Design review of a nanobody against a GNAT family acetyltransferase

The target is an acetyltransferase (GNAT) family protein from Eubacteriales, possibly a single domain of it.

Target sequence: MIEEVIEVAKIQKCKRVWLITTNANVRAIRFYQKRGFNMKALYINAVNESRKIKPEIPILGYDNIPILHEIEFEKMI

Starting nanobody, numbered sequentially along the chain: QVQLQESGGGLVQAGGSLRLSCAASERISNLYLMGWFRQGPGKEREFAAAIRWIGGRTYYADSVKGRFTISRDNDKNTVYLQMNSLKPDDTAVYYCAARGAVFFVIIAVEGDYDYWGQGTQVTVSS

All structures and binding effects described here are computed rather than measured, and they may be mistaken.

The first variant combines Y32F in CDR1 with F103Q in CDR3. In the starting design, which serves as the reference, binder Tyr32 lies against target Glu70 and hydrogen bonds to it, while binder Phe103 rests on target Thr22, Ile57, Pro58 and Ile67. The pair ranks about level with the reference and is not kept. Phe32 loses the hydrogen bond but touches target Ile20 and Glu70, and Gln103 only grazes its surroundings. Either the original contacts contribute little here or the changes offset each other.

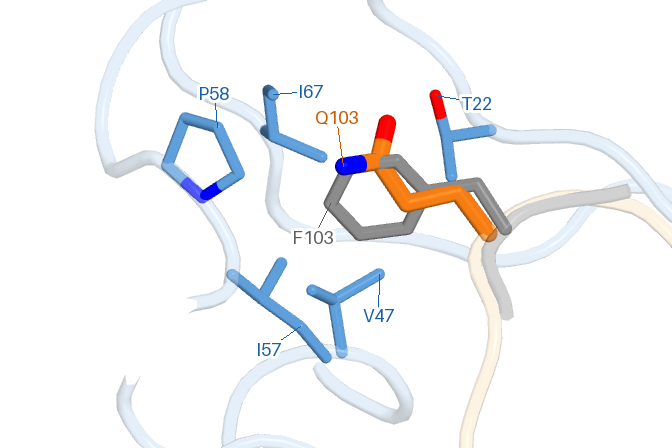
F103Q near target Thr22, Ile57, Pro58 and Ile67, with the old side chain in gray, the new one in orange and target residues in blue. In every panel, a dashed line is a polar contact in that particular model; the description keeps to bonds found in a majority of the models.

The next variant pairs L31W in CDR1 with R57Y in CDR2. Binder Leu31 has no lasting contact with the target, whereas Arg57 leans on target Tyr43, hydrogen bonds to it and forms a salt bridge with target Glu72. Predicted binding is essentially unchanged, so the reference stands. Trp31 finds no partner either, and Tyr57 retains only the packing against Tyr43. This suggests that the polar contacts of Arg57 are dispensable in this setting.

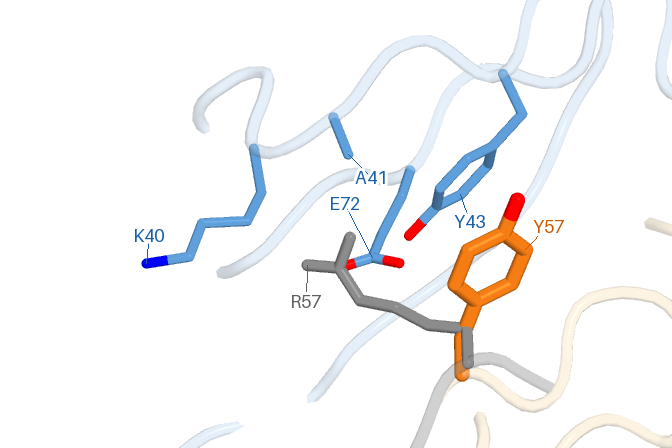
R57Y beside target Tyr43 and Glu72.

F103I, on its own, replaces the binder ring that covers target Thr22, Ile57, Pro58 and Ile67. It is expected neither to help nor to hurt, and is set aside. Ile103 reaches only Thr22. As with glutamine, contacts disappear without an evident cost, so phenylalanine may be gaining little from this largely nonpolar patch.

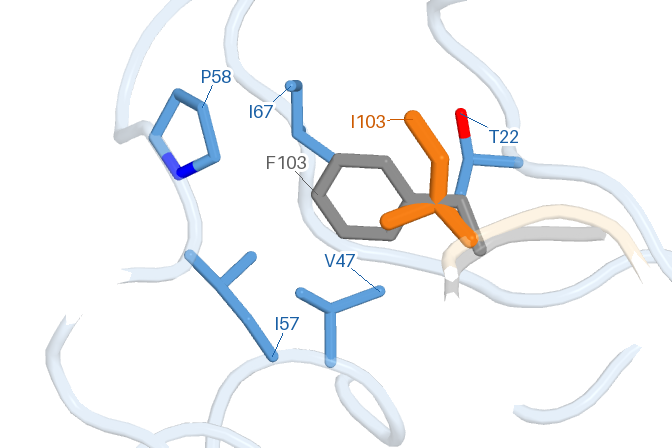
F103I with target Thr22, Ile57, Pro58 and Ile67.

F103L changes the same residue, this time together with A108N, further along CDR3, where the alanine touches target Trp18. The result is a large predicted gain, and this variant becomes the reference. Leu103 sits against target Thr22, Ile57 and Ile67. Asn108 stays on Trp18 and adds hydrogen bonds to the backbone of target Arg16 and Trp18. Elsewhere, binder Phe104 reaches target Thr21 and framework Arg45 makes a backbone hydrogen bond with target Gln12, while binder Phe47, Arg52 and Glu110 each give up some contact.

The asparagine amide plausibly extends the backbone pairing that binder Val105 and Ile107 already make with this target strand. Leucine, which branches farther from the backbone than isoleucine, may also fit its patch more comfortably. Neither mutation is tested alone, so the credit belongs to the pair.

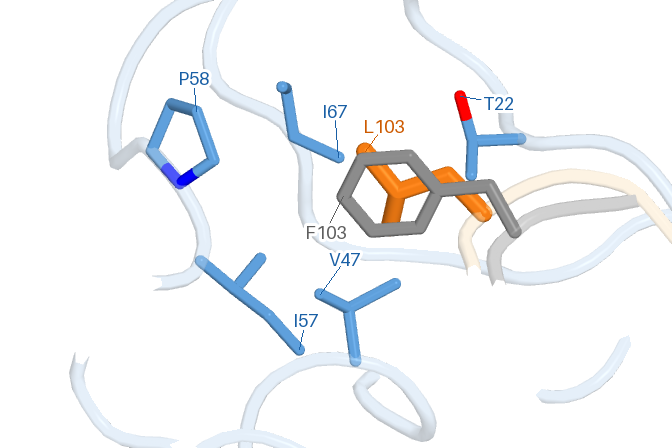
F103L among target Thr22, Val47, Ile57, Pro58 and Ile67.

A101T alters a CDR3 alanine that touches target Lys54 and shares a backbone hydrogen bond with it. The ranking hardly moves, and the alanine stays. Thr101 has no persistent target contact, but binder Asn30 and Gly100 pick up backbone hydrogen bonds with Lys54, and binder Val102 meets target Ile57. The neighbors appear to compensate for what position 101 loses.

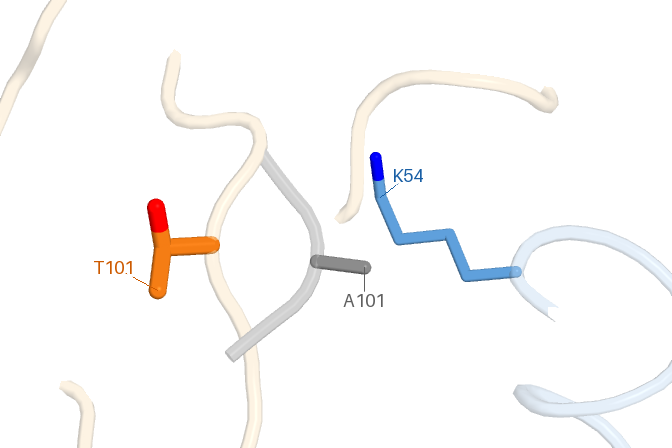
A101T next to target Lys54.

Y32R and F104Y are tried together. Binder Tyr32 holds target Glu70 through packing and a hydrogen bond, and binder Phe104 nestles against target Leu19, Thr21 and Tyr32. This variant is predicted to bind worse and is dropped. Arg32 forms a salt bridge with Glu70, and Tyr104 hydrogen bonds to target Tyr32, but position 104 loses Thr21 and binder Ile107 comes away from target Ile20. The new polar contacts may not repay the disturbed packing, though either mutation could be responsible.

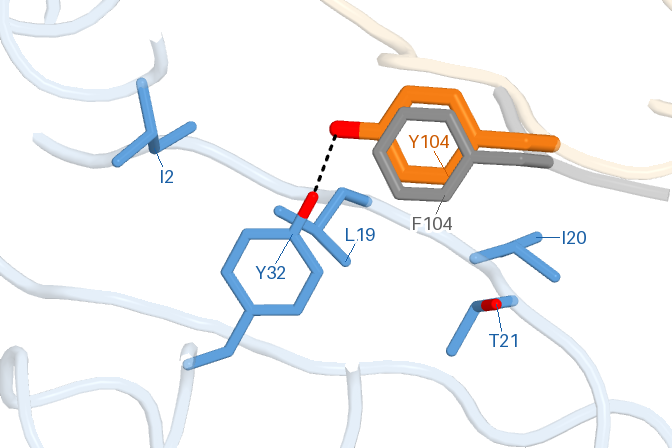
F104Y with target Leu19, Thr21 and Tyr32.

R52G removes the CDR2 side chain that forms a salt bridge with target Glu70. It ranks lower than the reference and is not adopted. Gly52 makes no steady contact, binder Tyr59 lets go of target Glu72, and the bond between binder Arg45 and target Gln12 disappears, although binder Phe47 returns to target Trp18. The likely cost is a missing partner for Glu70, perhaps compounded by a more flexible CDR2.

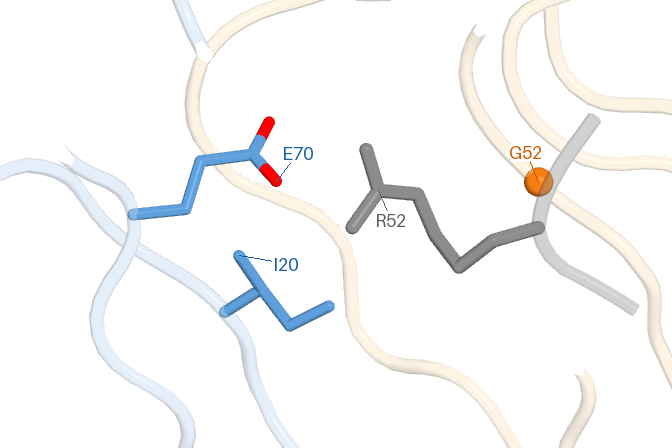
R52G near target Ile20 and Glu70.

R52Y puts a neutral aromatic residue in place of the same salt-bridging arginine. Here there is no appreciable predicted gain or loss, and arginine is retained. Tyr52 lies against target Ile20 and Glu70 and hydrogen bonds to the latter, while binder Tyr32 shifts its packing from Glu70 to target Ser50. Read alongside glycine, this suggests that position 52 needs a side chain able to reach and bond with Glu70, with positive charge being optional.

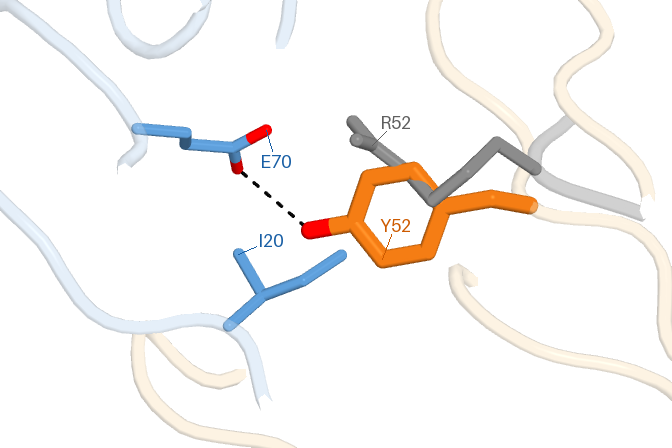
R52Y near target Ile20 and Glu70.

A101P returns to the binder alanine that contacts target Lys54 through packing and a backbone hydrogen bond. The mutation is expected to help and is carried into the new reference. Pro101 lacks that hydrogen bond but rests on both Ile53 and Lys54 of the target. Its ring offers nonpolar surface to the end of this target helix and restricts the CDR3 backbone, and either effect could explain why it does more than threonine.

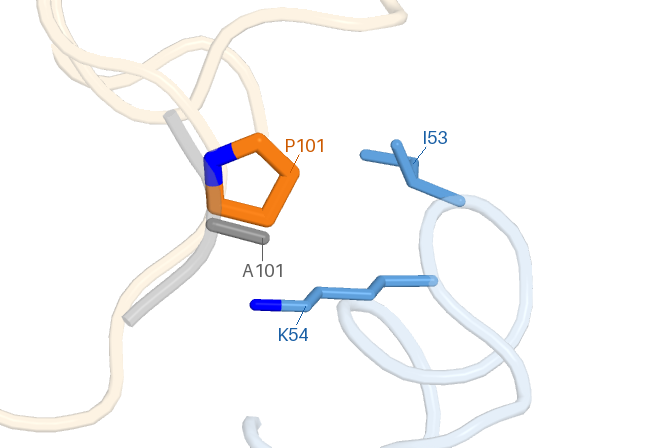
A101P beside target Ile53 and Lys54.

Another variant couples N30Y in CDR1 with F104M. Binder Asn30 touches target Ile53, and Phe104 contacts target Leu19, Thr21 and Tyr32. The combination is expected to be a weaker binder, leaving the reference unchanged. Tyr30 merely brushes Ile53, and Met104 keeps Thr21 and Tyr32 but loses Leu19, which binder Ile106 now touches. A flexible methionine may fill the site less well than a flat ring, but the weakened contact at position 30 is also a candidate.

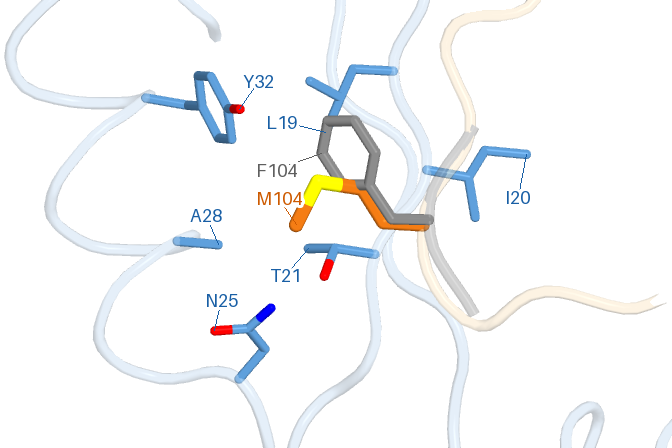
F104M with target Leu19, Thr21 and Tyr32.

L103R introduces a charge where the binder leucine now lies among target Thr22, Val47, Ile57 and Ile67. The predicted loss is large, and leucine stays. Arg103 gives up all of that packing and is left with a backbone hydrogen bond to target Thr21. A long, charged side chain is probably a poor match for this mostly hydrophobic patch. Neutral glutamine was tolerated earlier, but in a different variant and against a lower-ranked reference that still had phenylalanine.

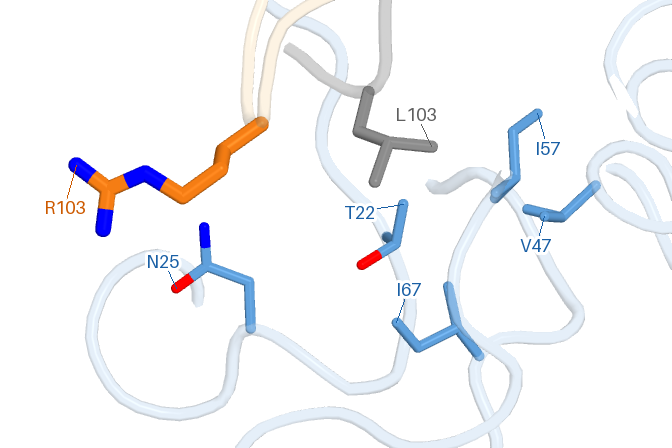
L103R among target Thr22, Val47, Ile57 and Ile67.

R52E is combined with I107L in CDR3. Binder Arg52 pairs with target Glu70, while Ile107 makes a backbone-to-backbone hydrogen bond with target Trp18 and lies across Trp18 and Ile20. The variant ranks far lower and is discarded. The prediction gives no reliable bound arrangement, so there are no new contacts to interpret. Repulsion between Glu52 and target Glu70 is a reasonable guess, but leucine could also unsettle the strand pairing, since it favors an extended backbone less than isoleucine does.

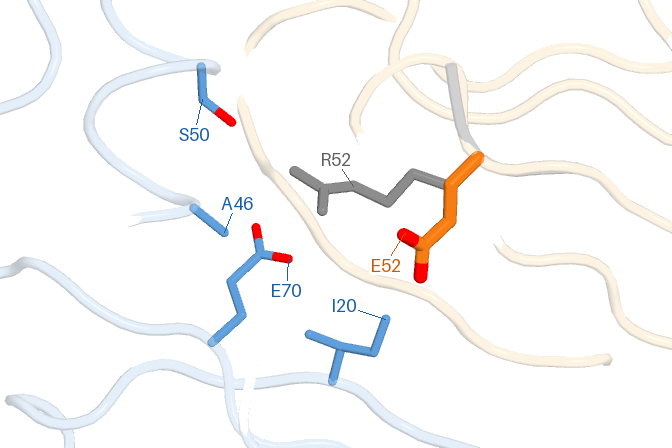
R52E, with the variant laid onto the reference's pose, near target Ile20, Ser50 and Glu70.

D112S changes a CDR3 aspartate that has no regular contact with the target. It is predicted to bind better, and the reference now includes it. Ser112 makes no steady contact either, so the interface does not explain the gain. An effect on loop shape or on the binder's overall charge is possible but speculative.

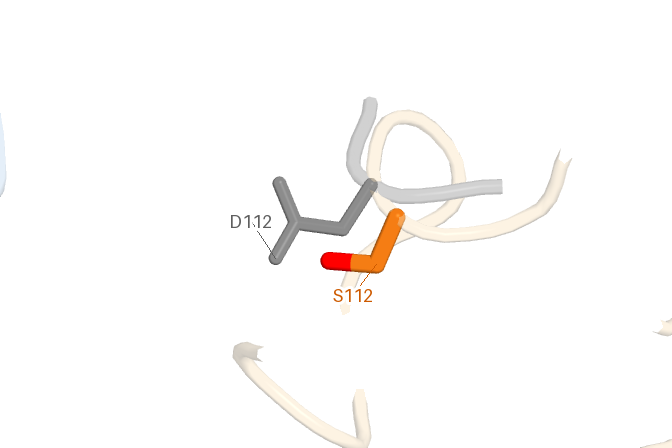
D112S, with no target residue close enough to be drawn.

L103P places a proline at the binder position that contacts target Thr22, Val47, Ile57 and Ile67. This is expected to hurt a great deal and is not kept. Pro103 only skims target Ile20, Thr21 and Thr22, and binder Pro101 loses target Ile53, which binder Ile54 picks up. Proline is probably too short to reach the hydrophobic patch. Since isoleucine also lost most of that reach without an evident penalty in the starting design, distortion of the loop backbone may matter as well.

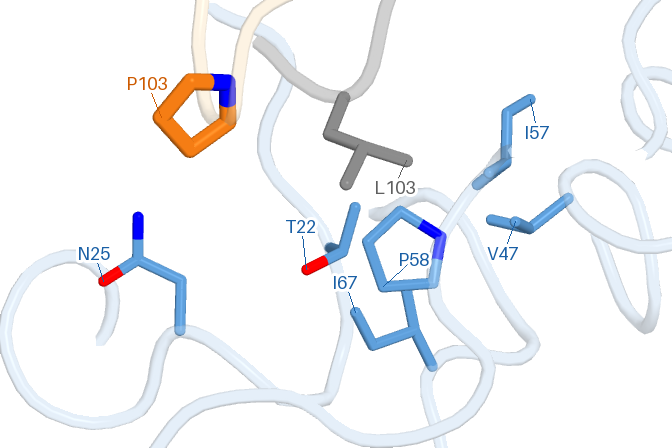
L103P with target Thr22, Val47, Ile57 and Ile67.

S29T adds a methyl group to a CDR1 serine that only just reaches target Ile53. The variant ranks about the same, so serine remains. Thr29 has no sustained contact, while binder Arg52 settles against target Ile20 and binder Trp53 against target Ser50. Position 29 seems too peripheral for this small change to matter.

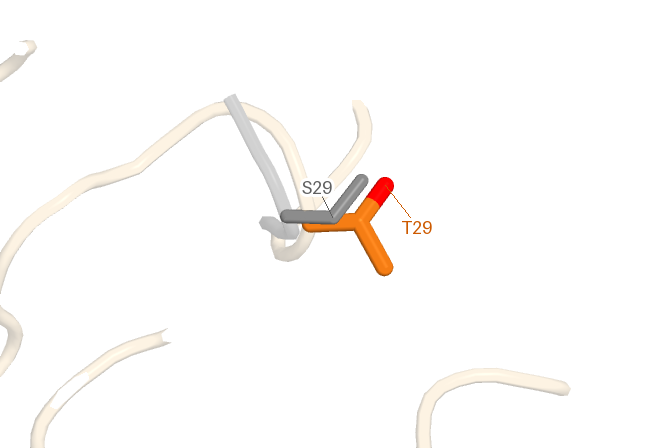
S29T, with no target residue near enough to be shown.

F104L and N108Y change CDR3 together. Binder Phe104 contacts target Leu19, Thr21 and Tyr32, and Asn108 lies on target Trp18 while hydrogen bonding to the backbone of Arg16 and Trp18. The variant is expected to be a much weaker binder and is not carried forward. Leu104 retains only Thr21, and Tyr108 touches target Cys14 and Trp18 without the hydrogen bonds. Binder Asn30, Leu103 and Ile107 also lose contact with target Ile53, Val47 and Ile20, respectively. Losing both the ring and the amide may loosen the whole loop, though their shares cannot be separated.

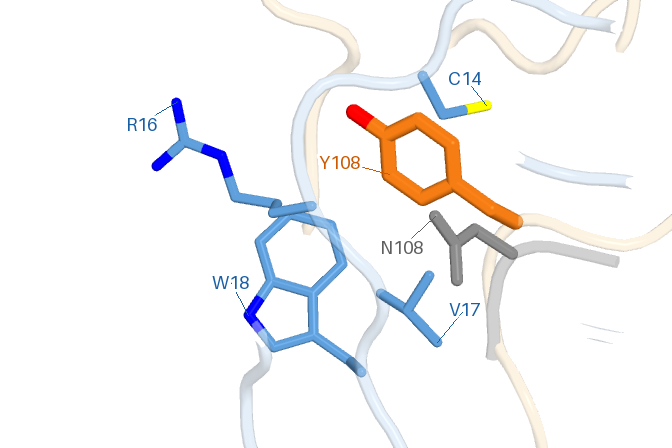
N108Y beside target Cys14, Arg16, Val17 and Trp18.

The best design overall carries A101P, F103L, A108N and D112S, all in CDR3. It is predicted to bind far better than the starting nanobody, and its interface is modelled with confidence.

Final sequence: QVQLQESGGGLVQAGGSLRLSCAASERISNLYLMGWFRQGPGKEREFAAAIRWIGGRTYYADSVKGRFTISRDNDKNTVYLQMNSLKPDDTAVYYCAARGPVLFVIINVEGSYDYWGQGTQVTVSS

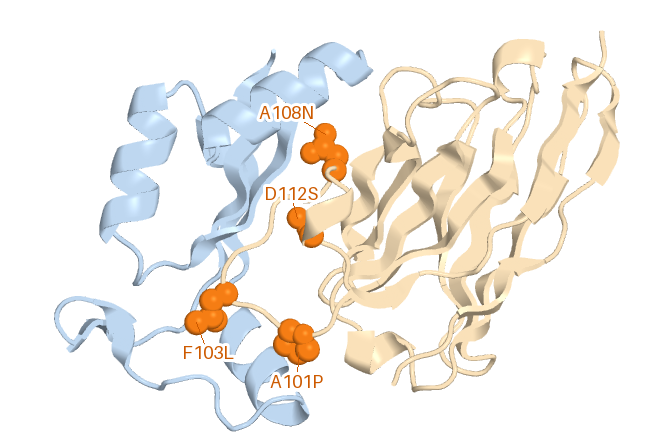
The final complex, with the target in pale blue, the binder in pale orange and the side chains that differ from the start as orange spheres.

The predictions favor a CDR3 that runs along the target strand, with binder Val105 and Ile107 bonding backbone to backbone with target Ile20 and Trp18, and Ile106 resting on target Val5. Around this core they favor proline at 101 against target Ile53 and Lys54, leucine at 103 in the patch formed by target Thr22, Val47, Ile57 and Ile67, and a small amide at 108 for the target backbone at Arg16 and Trp18. Phenylalanine is the safest choice at 104, as every variant replacing it ranks lower, although each also carries another mutation. Serine is preferred to aspartate at 112 for reasons the contacts do not reveal.

On the target's acidic side, the predictions favor a long hydrogen-bond donor, arginine or tyrosine, at binder position 52 facing Glu70. Binder Tyr32 also engages Glu70, and Arg57 and Tyr59 engage target Glu72, though variants that give up the polar contacts at 32 or 57 show no clear penalty. The predictions argue against arginine or proline at 103 and glycine at 52 and, on the less direct evidence of paired mutations, against an acid at 52 or a bulky ring at 108.